Designing a minibinder against a NadR/Ttd14 AAA domain-containing protein

The target is a NadR/Ttd14 AAA domain-containing protein from Chlorobiales.

Target sequence: MATQKIIITGGPGSGKSTLLEALKRKGYTCYDEVSRRLIKQEAERQSGILPWDNLPAFAEMVFSEMLAQHNEAEQKPGTCFFDRALPDVLGYLKNSNLPTPARYIDVINRCSYERNAFILPPWSEIFVQDSERPQTFHESVSLYHSLFDAYSEQGFRLWKVPFGTIDERIAFVEDVLEAMIEANSVPSLPK

Starting binder: MDIDIDLDSEKALEVAKEMFKENRKFVVEKLFRGLAGVSEENIERLEDKNPRKALFLLYALALSLDPESEDGYEYYEFFKKFKEELEQ

Computed backbone of the complex, before any changes:
Amino acid sequence: MATQKIIITGGPGSGKSTLLEALKRKGYTCYDEVSRRLIKQEAERQSGILPWDNLPAFAEMVFSEMLAQHNEAEQKPGTCFFDRALPDVLGYLKNSNLPTPARYIDVINRCSYERNAFILPPWSEIFVQDSERPQTFHESVSLYHSLFDAYSEQGFRLWKVPFGTIDERIAFVEDVLEAMIEANSVPSLPK
Amino acid sequence: MDIDIDLDSEKALEVAKEMFKENRKFVVEKLFRGLAGVSEENIERLEDKNPRKALFLLYALALSLDPESEDGYEYYEFFKKFKEELEQ
Repeated sequence: MATQKIIITGGPGSGKSTLLEALKRKGYTCYDEVSRRLIKQEAERQSGILPWDNLPAFAEMVFSEMLAQHNEAEQKPGTCFFDRALPDVLGYLKNSNLPTPARYIDVINRCSYERNAFILPPWSEIFVQDSERPQTFHESVSLYHSLFDAYSEQGFRLWKVPFGTIDERIAFVEDVLEAMIEANSVPSLPK
Repeated sequence: MDIDIDLDSEKALEVAKEMFKENRKFVVEKLFRGLAGVSEENIERLEDKNPRKALFLLYALALSLDPESEDGYEYYEFFKKFKEELEQ
């Protein structure tokens, strides 16, 4: 059985963390979002490599960590979810009007992510700013569109996860994956 | 898209079967464009063998679109009619 590496992306205030935690509780392997940890780490080091000070350098650190997550996932059977992934880096650079290194595109093209990925739109009723999530709601919407464009340009099919209860959102994700398996089945070919 | 539909009811399945017959070219085209990498033949088979899953995928695609785009408007009109049929 091939490993399915499924990306879940979205800006802050979308319910993404709640969805990923619920997927973990259902028994799926999930790879955690790396940016928040790296921000804390680099702030403690006083490296000057923070997204608001040097986004290209920070993006390189994130890219390296996400590539390690992808490669680890290839070692394991079954379905896993990524709380953001390599194409997110392209979206963050695009959102800041920065160029994408050609190397990033080349690496992403060699990865084996499932091309059916999920995006959670910003959700105004649950949106909360804090010190680890300083973006305004309008900035979250801007990031959402940049992420959507970046993934689409890399050949991903992004499915918008509708607002709803956590159980409804999990069902949507699982229903899309199941329906795509059936849609891709080949009825009359010998194998 | 802002049309809330219970896709799981038996009446929704009946309406889907009728509307898929009446709108075959539209449904196949939208699923073919939206489900990148799935052949038209497999889409037609899915539509015939499991119209509930075909309906679900079409609705999920509609949710991903800007309702004010030309493509989003076409999906909106389809599901607006779907809801009207469901409520008869």

All structures and changes in binding described here are computed predictions, not laboratory measurements.

Problem: In the starting design, the first baseline, binder L57 rests against target W159 and A179, and binder L65 grazes target K160. What do the replacements L57Y and L65E do?

Solution: Predicted affinity decreases sharply, and the binder cannot be placed reliably. Tyrosine may be too bulky beside target W159, though the added charge could also matter. The baseline stays.

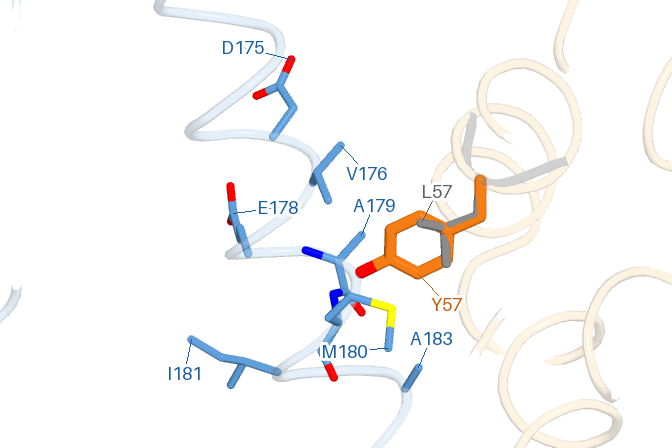
Binder L57Y overlaid on the baseline pose, with the old side chain gray, the new one orange, and target residues including V176, A179 and M180 blue. Only one of the repeated predictions is pictured each time, with dashes for its possible hydrogen bonds; the discussion ignores those that don't recur across predictions.

Problem: In the binder's second helix, R45 touches target P187 and L46 touches target E182. How do R45K and L46K fare?

Solution: The variant is expected to be a much weaker binder and is dropped. Its position is uncertain. Lysine could in principle pair with target E182, but perhaps cannot replace the original packing.

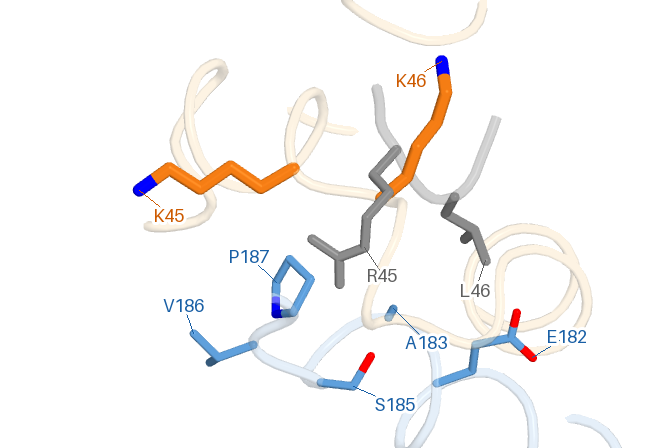
Binder R45K and L46K overlaid on the baseline pose, near target E182, A183 and P187.

Problem: Binder loop residue L35 contacts target W159 and M180, while A60, in the binder's third helix, contacts target W159 and F172. What follows from L35V with A60Y?

Solution: This is a far poorer predicted binder, and the baseline holds. No dependable complex emerges. Tyrosine may overfill the space by the target's rings, or valine may fall short of them.

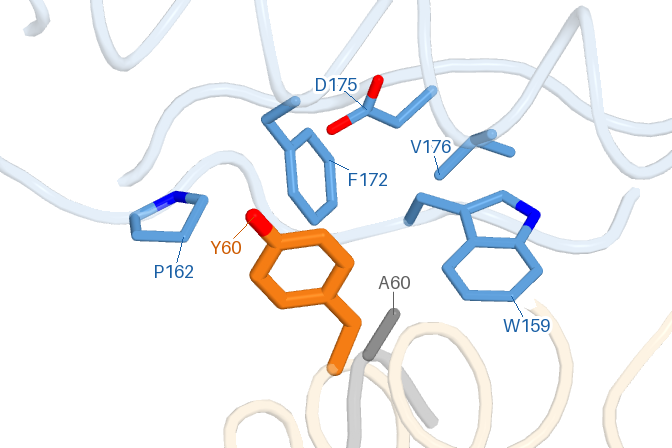
Binder A60Y with target W159, P162 and F172.

Problem: In the binder's third helix, F56 lies against target F172, D175 and V176, and S64 hydrogen-bonds with target K160. What happens with F56R and S64N?

Solution: Predicted affinity increases, making this the baseline. Binder R56 touches target D175, whose acidity may suit a positive neighbor. Binder N64 meets target W159 and K160, still bonding to the latter's backbone. Elsewhere, binder A36 gains a backbone hydrogen bond to target N116, while binder N42, R45 and K53 lose links to target S185, P187 and E178, respectively. Neither replacement can be credited alone.

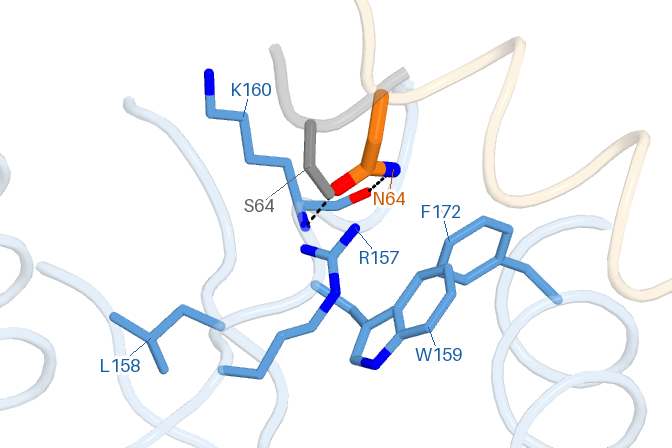
Binder S64N with target W159, K160 and F172.

Problem: Binder R56 now touches target D175, and binder L57 touches target W159, V176 and A179. What about R56K with L57A?

Solution: The result is a better predicted binder, and both replacements carry forward. Binder K56 stays against target D175, binder A57 only brushes target A179, and binder L35 leaves target M180. These contacts do not explain the gain, though less bulk might let the helix settle more comfortably.

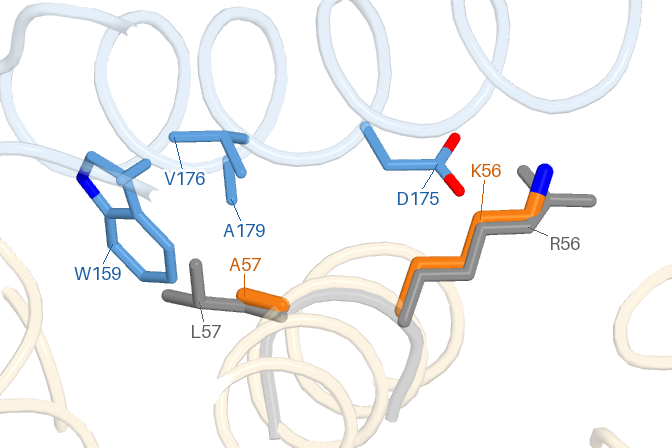
Binder R56K and L57A with target W159, D175, V176 and A179.

Problem: Binder loop residue A36 sits against target R115 and R157 and bonds to target N116. Binder L46 meets target E182 and A183, and binder L61 meets target W159. How does the step A36E, L46Y and L61Y turn out?

Solution: Predicted affinity decreases greatly, so none is kept. With no trustworthy placement to inspect, crowding by the larger side chains is only a guess. Offering glutamate to the target's arginines does not rescue the combination.

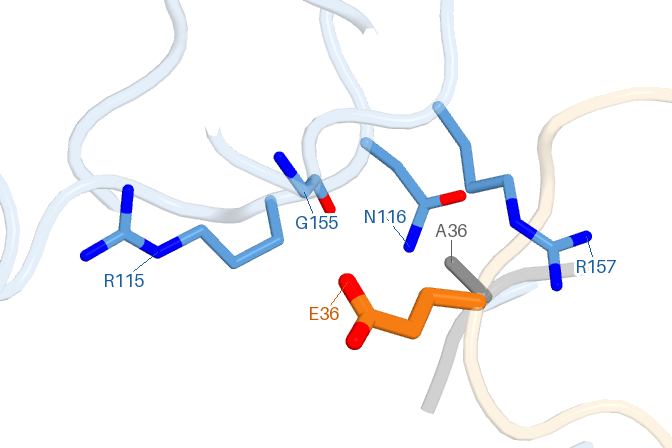
Binder A36E with target R115, N116 and R157.

Problem: Binder K53 forms a salt bridge with target E182, binder A60 touches target W159 and F172, and binder N64 bonds to target K160. What comes of K53R, A60M and N64W?

Solution: The design is expected to be a far weaker binder and is set aside. Its binding geometry is unresolved. Arginine preserves the charge, so bulk at binder positions 60 and 64 seems the likelier cause.

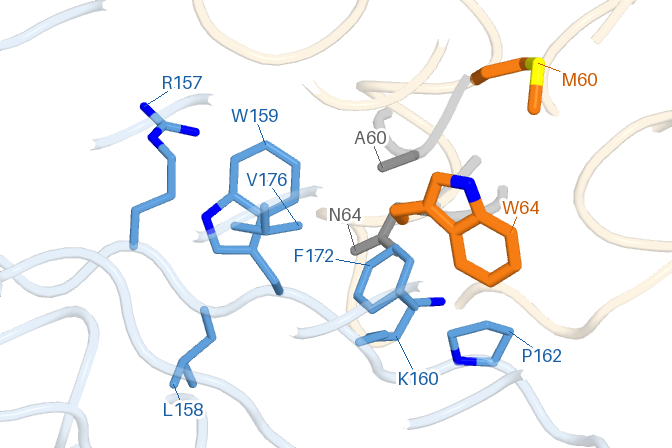
Binder A60M and N64W with target W159, K160 and F172.

Problem: Binder L35 contacts target W159, binder A36 contacts target R115, N116 and R157, and binder N42 contacts target A183. What is the effect of L35M, A36L and N42F?

Solution: They give a much poorer predicted binder, leaving the baseline unchanged. No clear docking arrangement appears. The loop and second helix may lack room for these hydrophobic side chains.

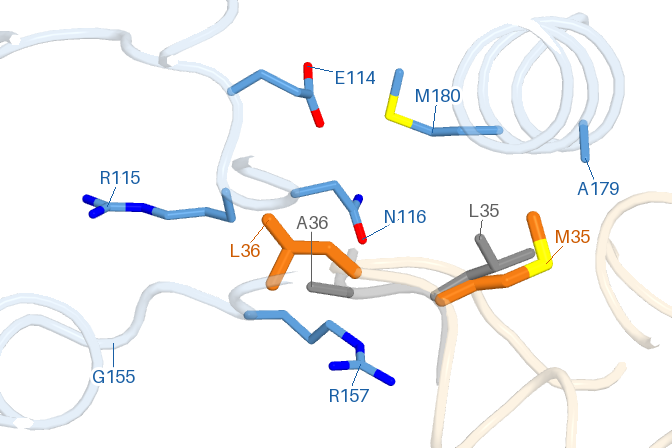
Binder L35M and A36L overlaid on the baseline pose, near target R115, N116, R157 and M180.

Problem: Binder A60 faces target W159 and F172, whereas K80, in the binder's fourth helix, has no lasting target contact. Where do A60G and K80E lead?

Solution: Predicted affinity decreases steeply, and both are discarded. The modelled complex is unreliable. Glycine removes a packing methyl group and may loosen the helix, although the charge reversal could contribute.

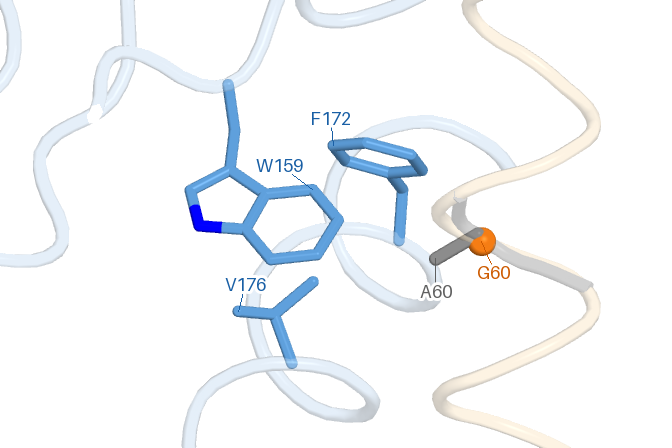
Binder A60G overlaid on the baseline pose, near target W159, F172 and V176.

Problem: F32, in the binder's first helix, makes no consistent target contact, while binder A36 engages target R115, N116 and R157. What do F32Q and A36G bring?

Solution: This step yields a far poorer predicted binder and is not retained. Neither new residue holds onto the target, and binder N42 loses target A183. Phenylalanine may support the binder's own fold, with its loss leaving a glycine-containing loop poorly positioned.

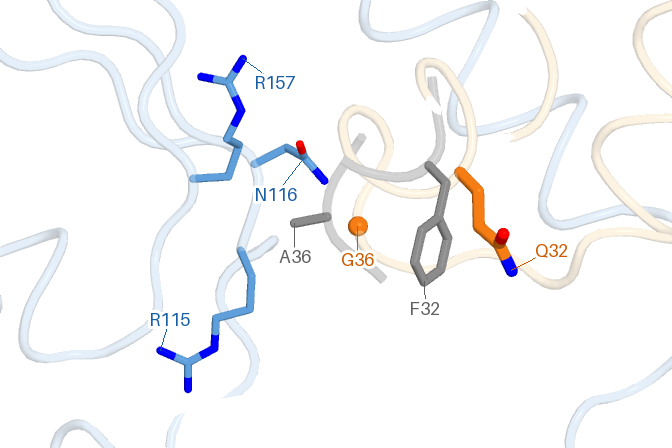
Binder F32Q and A36G with target R115, N116 and R157.

Problem: Binder loop residue N50 leans on target E182, and Y75, in the binder's fourth helix, has no regular target partner. How does N50A with Y75L compare?

Solution: It is expected to be a much weaker binder, so the baseline stands. No convincing pose is found. Asparagine often shapes turns, so its removal might disturb the loop as well as the contact.

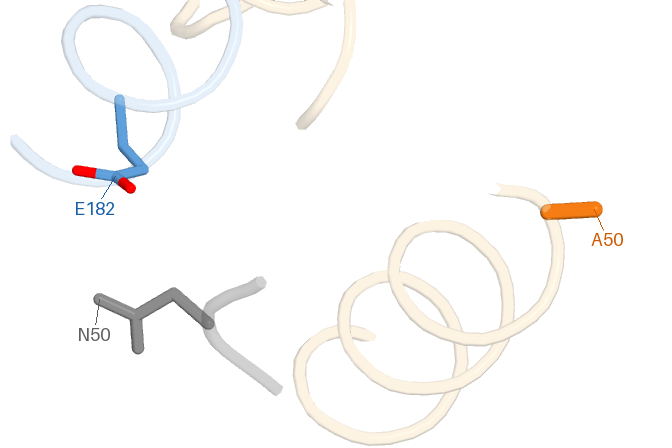
Binder N50A overlaid on the baseline pose, beside target E182.

Problem: Binder N64 touches target W159 and K160, while binder E47, in the second helix, and Y75 lack persistent target contacts. What results from E47V, N64S and Y75L?

Solution: Predicted affinity increases, and this becomes the baseline. Binder S64 keeps the bond to target K160's backbone and touches target F172, and binder R45 gains a bond to target S185's backbone. Binder V47 and L75 form no stable contacts but could act through the fold, so credit cannot be assigned. Tolerance of Y75L here points toward N50A as the previous step's difficulty.

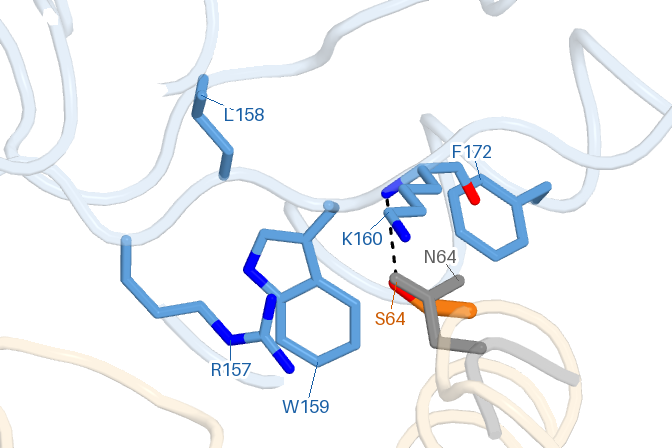
Binder N64S with target W159, K160 and F172.

Problem: Binder loop residue D4 has no settled target contact, and binder A36 still meets target R115, N116 and R157. What changes with D4K and A36G?

Solution: Predicted affinity is about the same, and the baseline remains. Binder K4 forms a salt bridge with target E168. Binder G36 keeps the backbone bond to target N116 but loses the packing on the arginines. These effects may cancel, and the result suggests that F32Q contributes to the earlier loss.

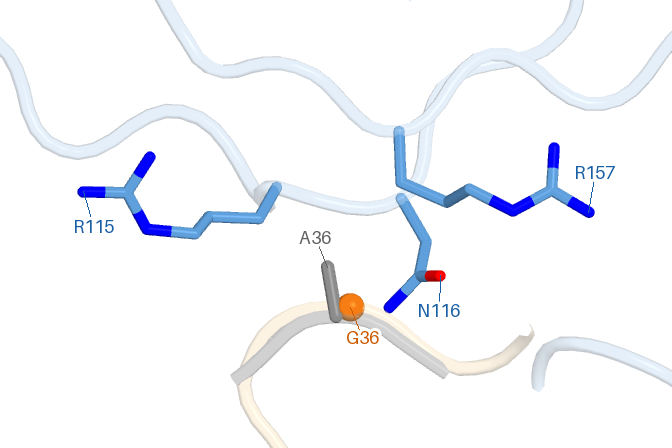
Binder A36G with target R115, N116 and R157.

Problem: Binder loop residue V38 skims target M180, A183 and N184, and L63, in the binder's third helix, presses on target P162 and F172. How do V38H and L63F perform?

Solution: The variant is a poorer predicted binder and is not adopted. Binder H38 packs against target M180 and A183 and hydrogen-bonds to target N184. However, binder F63 scarcely reaches leucine's former partners, and binder L46 and S64 lose target A183 and F172, respectively. The lost packing probably outweighs the additions.

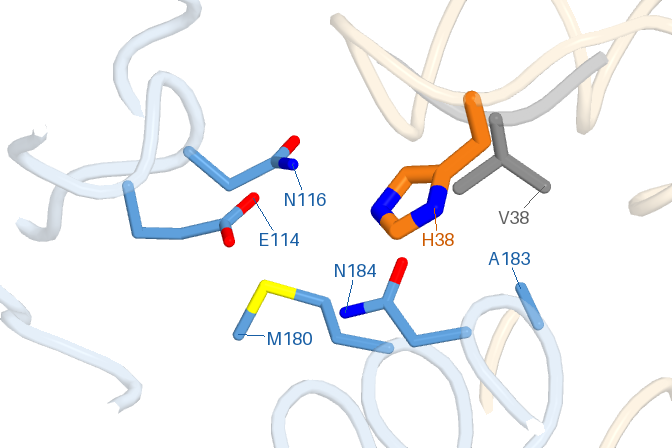
Binder V38H with target M180, A183 and N184.

Problem: Binder K53 lies against target E178 and pairs with target E182, while binder L65 lightly touches target R157. What do K53A and L65V do?

Solution: The design is a comparable predicted binder, so the baseline is kept. Binder A53 just grazes target E178 and A179, and binder V65 grazes target R157. Binder L46 shifts from target E182 to A179, and binder N50 also leaves target E182. The salt bridge appears dispensable, perhaps because water competes for these charges.

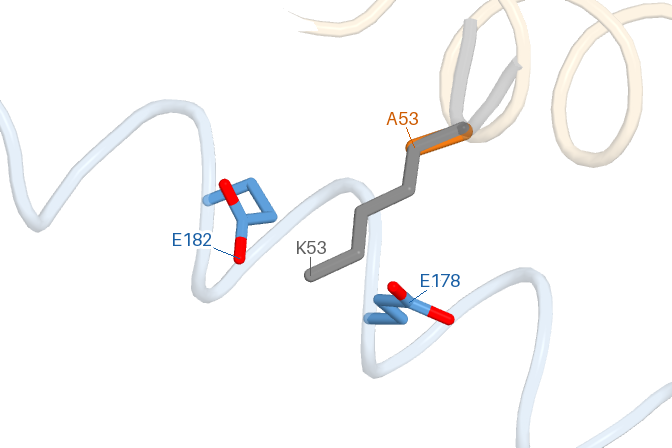
Binder K53A with target E178 and E182.

The best design overall carries E47V, F56K, L57A and Y75L, and is expected to be a much stronger binder than the start.

Final sequence: MDIDIDLDSEKALEVAKEMFKENRKFVVEKLFRGLAGVSEENIERLVDKNPRKALKALYALALSLDPESEDGYELYEFFKKFKEELEQ

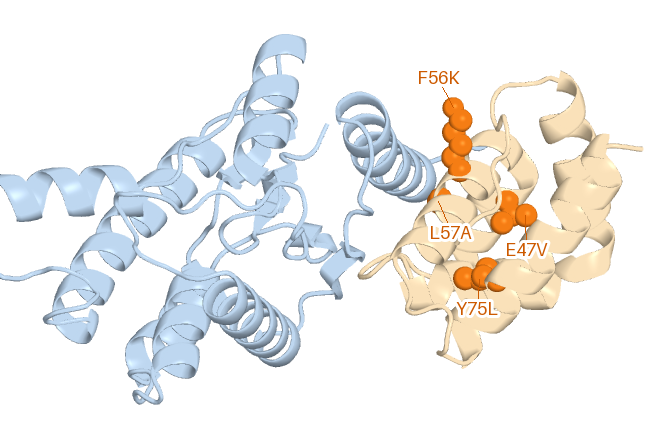
The final complex, with the target pale blue, the binder pale orange, and side chains that differ from the start as orange spheres.

The predictions favor compact nonpolar side chains over target W159, P162 and F172, supplied by binder L35, A60, L61 and L63. Around them, binder G34 and A36 use their backbones to bond to target R157 and N116, and a small polar residue at binder position 64 bonds to target K160's backbone. Binder N42, R45, L46 and N50 hold the target stretch from E182 to P187 through packing and hydrogen bonds. Lysine at binder position 56, facing target D175, is favored together with alanine at 57.

The predictions disfavor combinations that add bulk at binder positions 36, 57, 60 or 63, put glycine at 60, or remove binder F32 or N50, although none of these replacements is tested alone. A snug fit appears to matter more than extra salt bridges or larger side chains.